# Substitutions in a nanobody designed against topoisomerase II

The target is topoisomerase II from Gammaproteobacteria: MPSLVLEISLTADEFLAVYQGRANRVLLRSRDGRKVSLPAHHLRPHLGHGGVRGTFQLDFSADGQLLSLRRLA

The starting nanobody, numbered sequentially along its chain, is: EVQLVESGGGVVQPGGSLRLSCAASGFTISDFVMYWYRQAAGIERELIARIDFDGSTRYVDSVKGRFTISRDNSENTMYLQMNSLRAEDTGLYYCAKNFFGYDDDRPNVWGQGTLVTVSS

Predicted complex (target, then binder):
């Protein structure tokens, strides 16, 4: 199962600015340097007091559809 | 099931035009970076155009000003308008998509291709 690991560190203000923006997408970089654009609503369940922070794993189908986004740490 | 189906290829004279279509099913094309590649005989597939999540486009230099990538989200279809065609544009044209969110020009899902032949 293909997967990707992201290190995310967004303040609450940064996340909200993107979440309420026209495109509603967060531009992120994976641990291995790959650029990823993710609709912000996928990160909203992980919004805490200090923003969205942590190590996350994306799991995909063989055809590249997003199956899950999980916090690792 | 994810599918990409190209159509619109054919035989055309130099200087002519063709419009290729890529009908997508099983996913929403605006959620992915979508691509057109071409392959001439004996050569590796070449990225020629891409369209990003926000509709931004990029082209290889050899087709800039002649080719236009676009999409119609209501029809879930991507297009390639090819103008001022040259003999070197002859080849098999593929549409392709990447994984959800990826922006690395390494697509993982391909159509079967549609043949474009530019000859007099």
């Amino acid at each position: 199962m293909p997967s990707l690991v992201l290190e995310i560190s967004l303040t609450a203000d940064e996340f909200l600015a993107v979440y309420q923006g026209r495109a509603n997408r967060v531009l992120l970089r994976s641990r291995d340097g790959r650029k990823v654009s993710l609709p912000a609503h996928h990160l909203r369940p992980h919004l805490g007091h200090g923003g969205v922070r942590g190590t996350f794993q994306l799991d995909f189908s063989a055809d590249g559809q997003l199956l899950s986004l999980r916090r690792l740490a | 099931e994810v599918q990409l189906v190209e159509s619109g290829g054919g035989v055309v004279q130099p200087g002519g035009s063709l419009r290729l279509s890529c009908a997508a099913s099983g996913f929403t094309i605006s959620d992915f970076v979508m691509y057109w590649y071409r392959q001439a005989a004996g050569i590796e597939r070449e990225l020629i155009a891409r369209i990003d999540f926000d509709g931004s486009t990029r082209y290889v230099d050899s087709v800039k000003g002649r080719f236009t990538i676009s999409r119609d989200n209501s029809e879930n279809t991507m297009y390639l308008q090819m103008n001022s065609l040259r003999a070197e544009d002859t080849g098999l044209y593929y549409c392709a998509k990447n994984f959800f969110g990826y922006d690395d020009d390494r697509p993982n899902v391909w159509g079967q291709g549609t043949l474009v032949t530019v000859s007099s």

All structures and binding outcomes here are computed predictions, and none comes from an experiment.

## 1. D31S and F32Y

Problem: Is the D31S, F32Y candidate a gain, a loss or neutral for binding?

Solution: A predicted loss. In the starting design, CDR1 residues D31 and F32 only graze target R25 and G64, respectively. The candidate cannot be placed reliably on the target, and such light contacts do not explain why. The start remains the working design.

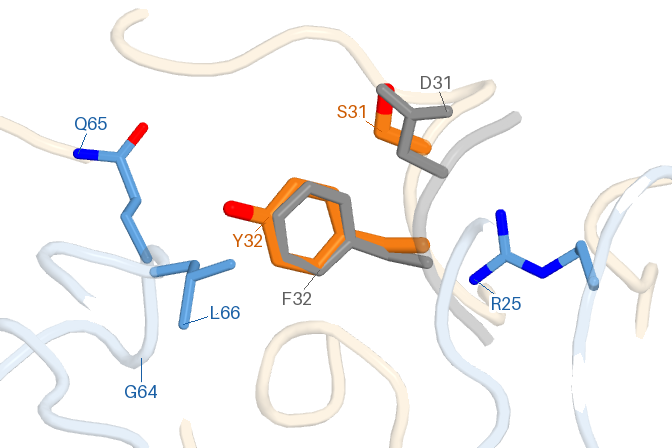
D31S and F32Y are shown with old side chains in gray, new ones in orange and target R25, G64, Q65 and L66 in blue. Dashes in these pictures mark polar contacts in a single prediction; the description keeps to bonds found in a majority of the models.

## 2. G101D

Problem: How does G101D alter the interaction with the target?

Solution: The modelled interaction is diminished. G101 in CDR3 forms a backbone-to-backbone hydrogen bond with target S37, while the aspartate candidate has no dependable bound structure. Backbones this close may leave little room for a side chain, so glycine stays.

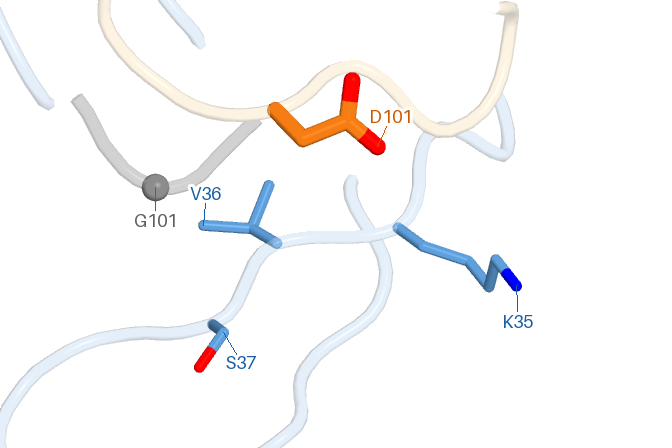
G101D is overlaid on the working design's pose, with target K35, V36 and S37.

## 3. F100Y

Problem: Does F100Y retain, exceed or fall short of the working design's binding?

Solution: It is predicted to exceed it by far. F100 in CDR3 rests against target L38, P39, H42, F60 and L66, and its backbone bonds to that of target G64. Tyrosine keeps all but the F60 contact in this model and adds a hydrogen bond to H42. Its hydroxyl probably suits the polar edge of this largely hydrophobic patch. Y100 enters the working design.

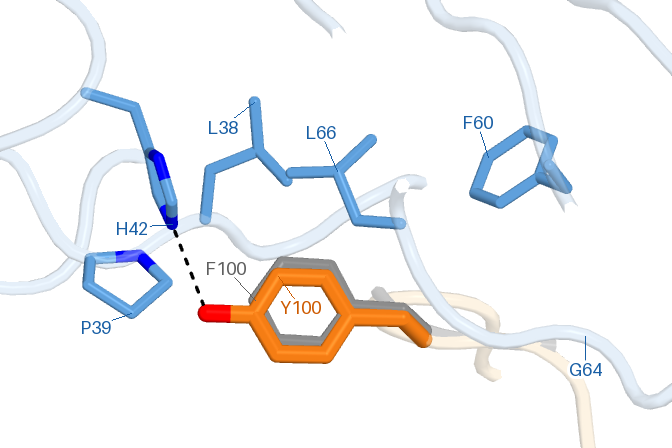
F100Y is shown with target L38, P39, H42, F60, G64 and L66.

## 4. Y102E and N108V

Problem: Does the Y102E, N108V candidate lose affinity?

Solution: No, it gains predicted affinity, and both substitutions are kept. In CDR3, Y102 lies against target L4, R34, V36 and F60, whereas glutamate retains only L4. Binder N108 hydrogen-bonds to the backbone of target A62 and D63, which valine merely brushes.

Despite these losses, binder D103 gains a backbone-to-backbone hydrogen bond with target K35. The loop may settle better along the target strand, and an acid may suit the area around target R34, but neither substitution can be credited alone.

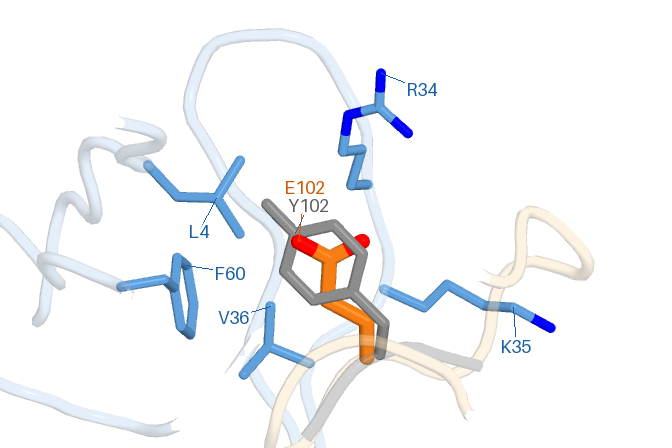
Y102E is shown with target L4, R34, K35, V36 and F60.

## 5. E102Y and D104Y

Problem: Is the E102Y, D104Y candidate worth synthesizing for tighter binding?

Solution: No, it is expected to bind far worse and is dropped. Binder Y102 regains target V36 and F60, Y104 lies against target R34 as aspartate does, and binder V108 meets target D63. These contacts do not explain the decline. One possibility is that removing both acids is costly beside the positively charged target residues R34 and K35.

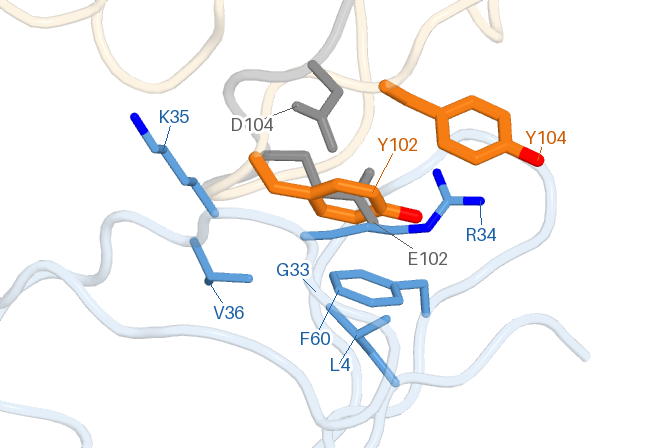
E102Y and D104Y are shown with target L4, G33, R34, K35, V36 and F60.

## 6. D31I and F99L

Problem: Do D31I and F99L together make a gain, a loss or no difference?

Solution: A large predicted loss, so neither is kept. Binder D31 hardly reaches target R25, but F99 in CDR3 sits against target P2, F60 and G64. No reliable complex emerges for the candidate. Leucine may fit that surface poorly, although D31I could also contribute.

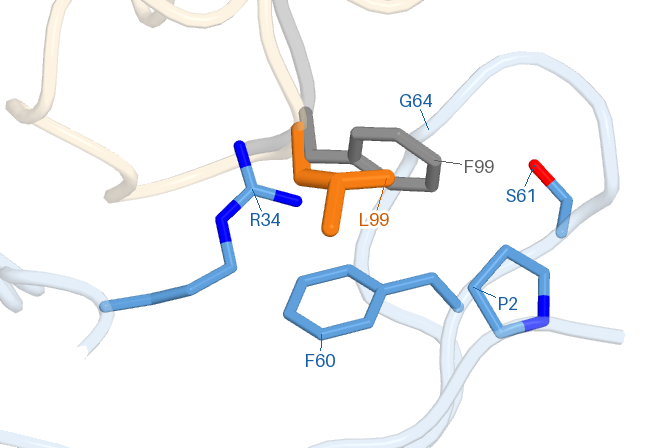
F99L is shown with target P2, R34, F60, S61 and G64.

## 7. G101E and V108R

Problem: How do G101E and V108R alter the interaction?

Solution: It is greatly diminished in the prediction, and neither is adopted. Binder G101 pairs with the backbone of target S37, while V108 skims target A62, D63 and G64. The candidate's placement is uncertain. Crowding at position 101 would agree with G101D, but the arginine's share is unknown.

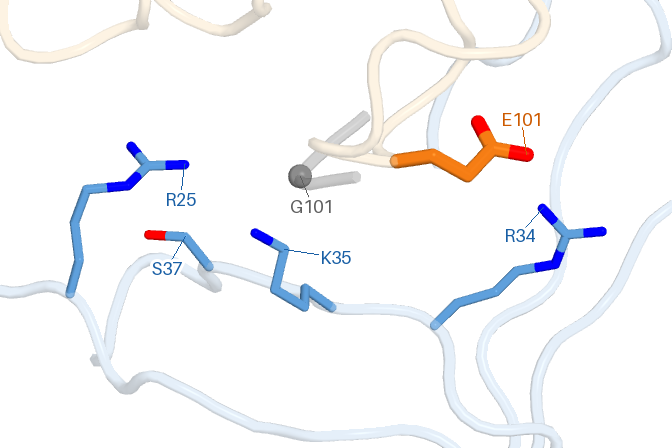
G101E is overlaid on the working design's pose, with target R25, R34, K35 and S37.

## 8. G26L and K97Y

Problem: Does the G26L, K97Y candidate match, exceed or fall short of the working design?

Solution: Its computed binding falls far short, and it is set aside. G26 in CDR1 only grazes target Q65, whereas K97 in CDR3 hydrogen-bonds to Q65 and to the backbone of target D63. The new contacts cannot be modelled reliably. A rigid ring plausibly cannot replace lysine's flexible hydrogen-bond donor, though losing glycine could also distort CDR1.

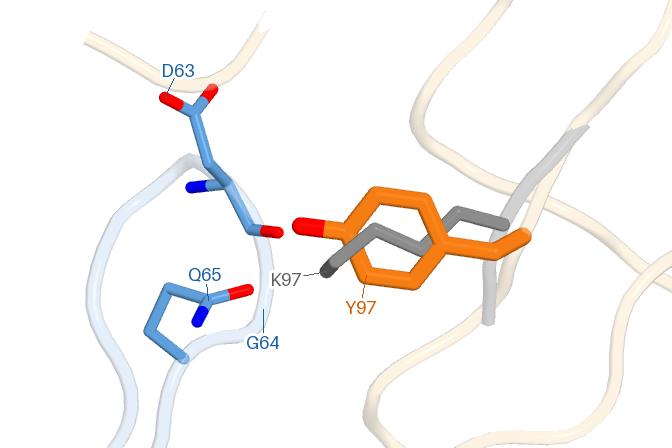
K97Y is overlaid on the working design's pose, with target D63, G64 and Q65.

## 9. F99V and D103W

Problem: Does the F99V, D103W candidate lose affinity?

Solution: Yes, predicted affinity drops sharply, and the working design stands. Binder V99 keeps target F60 and G64 but loses P2, and binder E102 loses target L4. W103 preserves the backbone bond and packing with target K35 and adds target L27. Valine may be too short or tryptophan too bulky; the added contact evidently does not ensure a gain.

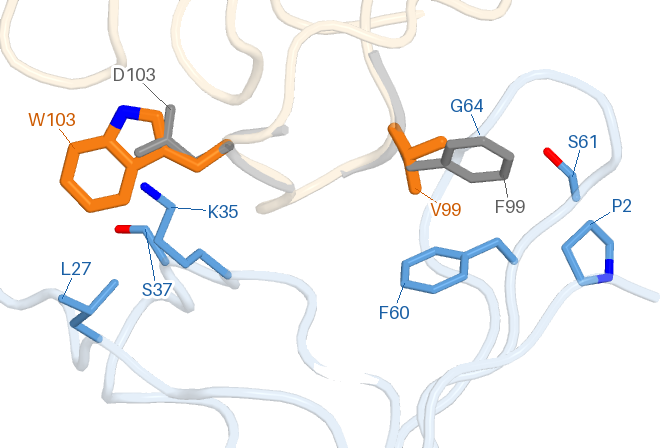
F99V and D103W are shown with target P2, L27, K35, S37, F60, S61 and G64.

## 10. F99M and D103I

Problem: Is the F99M, D103I candidate worth making for tighter binding?

Solution: Yes, it is predicted to bind better, and both substitutions are carried forward. Binder M99 keeps target F60 and G64 and trades P2 for L4, which binder E102 releases. I103 holds the same backbone bond and packing with target K35 as aspartate. Flexible methionine may fit the hydrophobic surface, and β-branched isoleucine may favor strand pairing, but their effects are not separated.

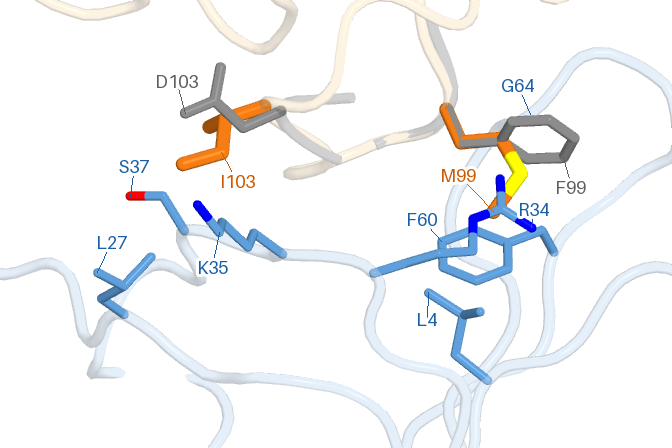
F99M and D103I are shown with target L4, L27, R34, K35, S37, F60 and G64.

## 11. K97L and Y100W

Problem: Is the K97L, Y100W candidate a gain, a loss or neutral?

Solution: A large computed loss, with no trustworthy complex, so neither substitution is kept. Leucine cannot make the side-chain hydrogen bonds of binder K97 to target D63 and Q65. Tryptophan is larger than binder Y100 and lacks its hydroxyl for target H42. Either change could be responsible.

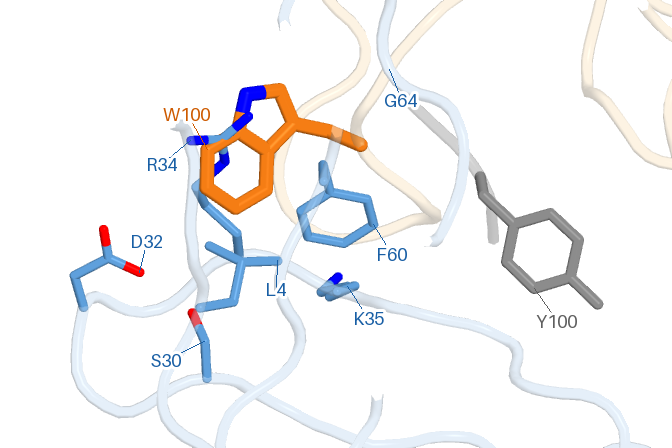
Y100W is overlaid on the working design's pose, with target L4, S30, D32, R34, K35, F60 and G64.

## 12. Y100S and V109N

Problem: What do Y100S and V109N do to the interaction?

Solution: They are predicted to weaken it greatly and are discarded. Binder Y100 covers target L38, P39, H42, F60 and L66, and V109 in CDR3 leans on target D63. The candidate has no reliable placement. Serine is probably too small to replace the ring, although V109N may add to the loss.

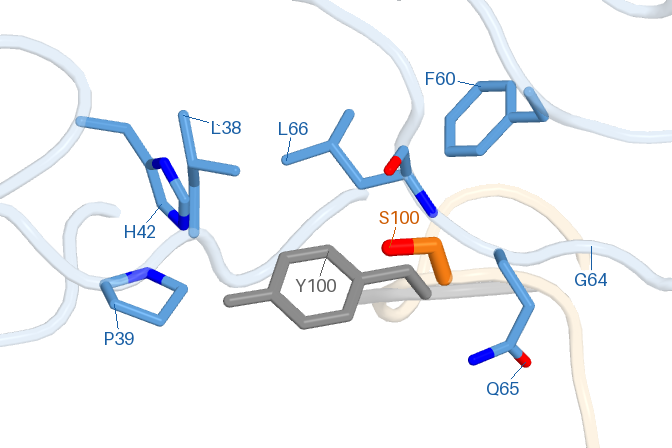
Y100S is overlaid on the working design's pose, with target L38, P39, H42, F60, G64, Q65 and L66.

## 13. F53W

Problem: Does F53W retain, exceed or fall short of the working design's binding?

Solution: It falls short in the prediction, so F53 stays. Either ring at this CDR2 position lies against target R25 and S37. The unchanged partners do not explain the loss, though the larger ring may fit less comfortably.

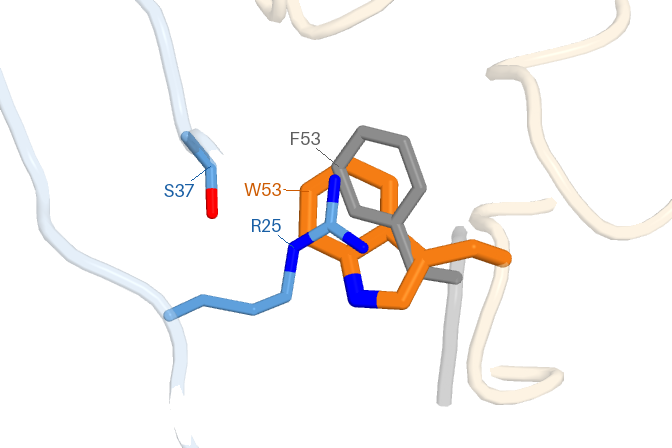
F53W is shown with target R25 and S37.

## 14. R106Q

Problem: Does the R106Q candidate lose affinity?

Solution: No, predicted affinity is roughly preserved. R106 in CDR3 touches target R34, bringing like charges together. Glutamine removes that repulsion along with most of the contact, and binder D104 gains a salt bridge to target K35. These effects may cancel, and the working design keeps R106.

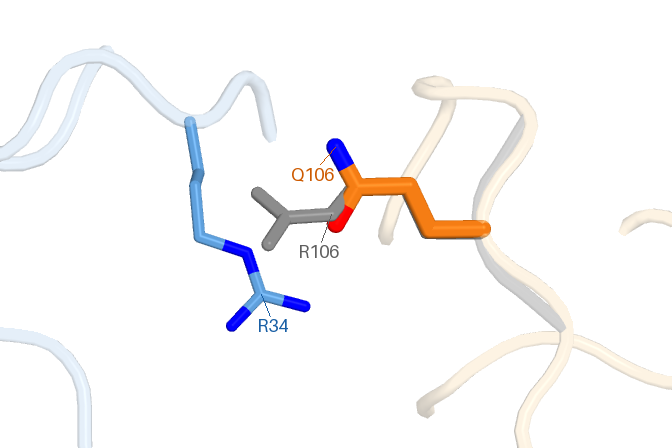
R106Q is shown with target R34.

## 15. D104I

Problem: Is D104I worth synthesizing for tighter binding?

Solution: No, it is expected to bind far worse, so D104 stays. This CDR3 aspartate rests against target K35 and hydrogen-bonds to its backbone. Isoleucine yields no dependable complex, probably because its side chain offers neither that bond nor a negative charge to this basic stretch.

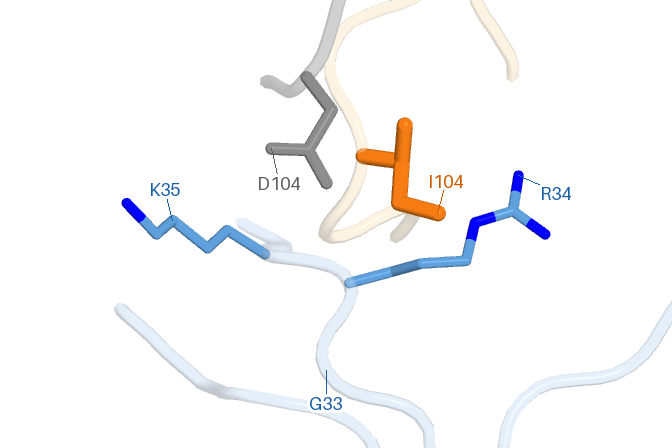
D104I is overlaid on the working design's pose, with target G33, R34 and K35.

## 16. V109M

Problem: Is V109M a gain, a loss or neutral for binding?

Solution: About neutral in the prediction, and V109 is retained. Both side chains touch target D63. Binder F27 gains contact with target Q65 while binder K97 loses its hydrogen bond to it, which may be an even trade.

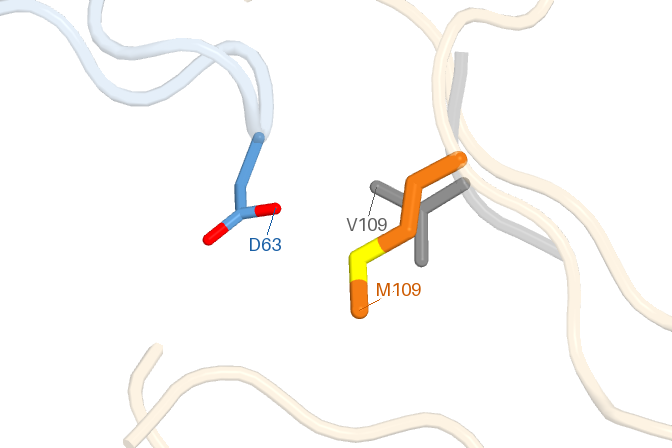
V109M is shown with target D63.

## 17. Y100F

Problem: How does Y100F alter the interaction?

Solution: The modelled interaction is greatly diminished, so Y100 stays. Phenylalanine keeps target P39, F60 and L66 and the backbone bond to G64, but loses L38 and all contact with H42. A new salt bridge from binder D104 to target K35 does not compensate. This reverses candidate 3 and again points to the hydroxyl.

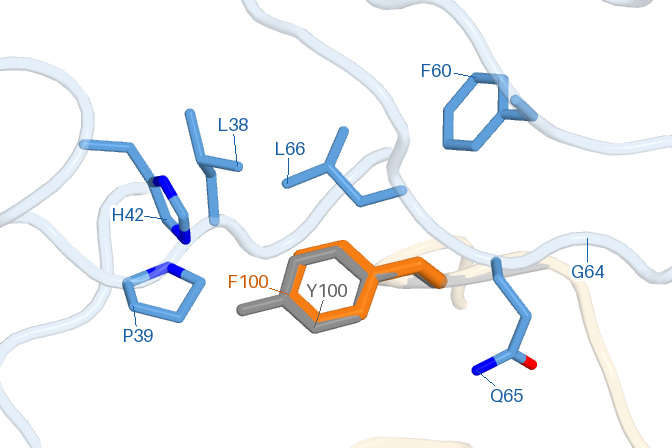
Y100F is shown with target L38, P39, H42, F60, G64, Q65 and L66.

## 18. M99Q and G101L

Problem: Does the M99Q, G101L candidate match, exceed or fall short of the working design?

Solution: Its predicted binding falls far short, with no reliable bound structure, and it is dropped. Glutamine puts a polar group where binder M99 meets target L4, F60 and G64. Leucine adds bulk where binder G101 pairs with target S37. Either could disrupt the fit.

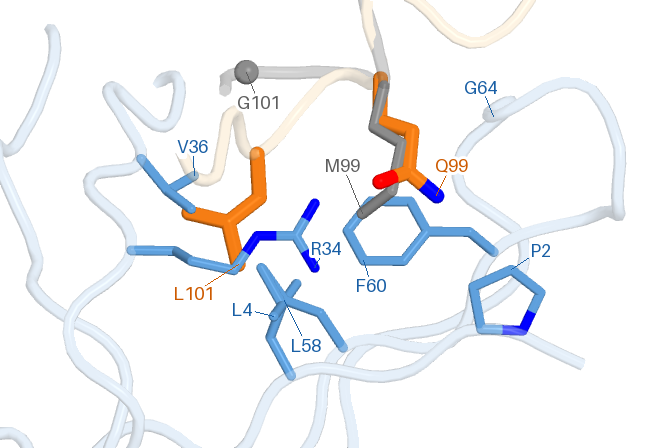
M99Q and G101L are overlaid on the working design's pose, with target P2, L4, R34, V36, L58, F60 and G64.

## The final design

Candidate 10 is the best overall. It carries F99M, F100Y, Y102E, D103I and N108V, has a confidently modelled interface and is predicted to bind far better than the start.

Its sequence is: EVQLVESGGGVVQPGGSLRLSCAASGFTISDFVMYWYRQAAGIERELIARIDFDGSTRYVDSVKGRFTISRDNSENTMYLQMNSLRAEDTGLYYCAKNMYGEIDDRPVVWGQGTLVTVSS

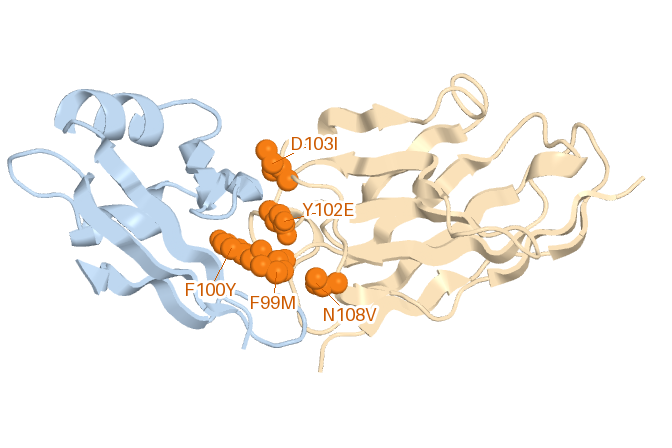
The final complex shows the target in pale blue, the binder in pale orange and side chains that differ from the start as orange spheres.

## What the predictions favor

CDR3 carries most of the interface. The clearest preference is tyrosine at binder position 100, with its ring on the hydrophobic patch and a hydrogen bond to target H42. Glycine is favored at binder 101, where the backbone pairs with target S37.

Near target R34 and K35, the predictions favor acids. Binder D104 is supported by a single substitution, while E102, which forms a salt bridge with R34 in the final model, is tested only in pairs. Charge is not needed throughout, since binder I103 holds K35 through backbone pairing and packing. Paired substitutions also suggest methionine at binder 99 against target L4 and F60, and lysine at binder 97 for target D63 and Q65.

The predictions argue against adding a side chain at binder 101, replacing Y100, making 104 hydrophobic or enlarging F53 to tryptophan. R106Q and V109M are tolerated without benefit, and extra contacts alone do not signal better predicted binding.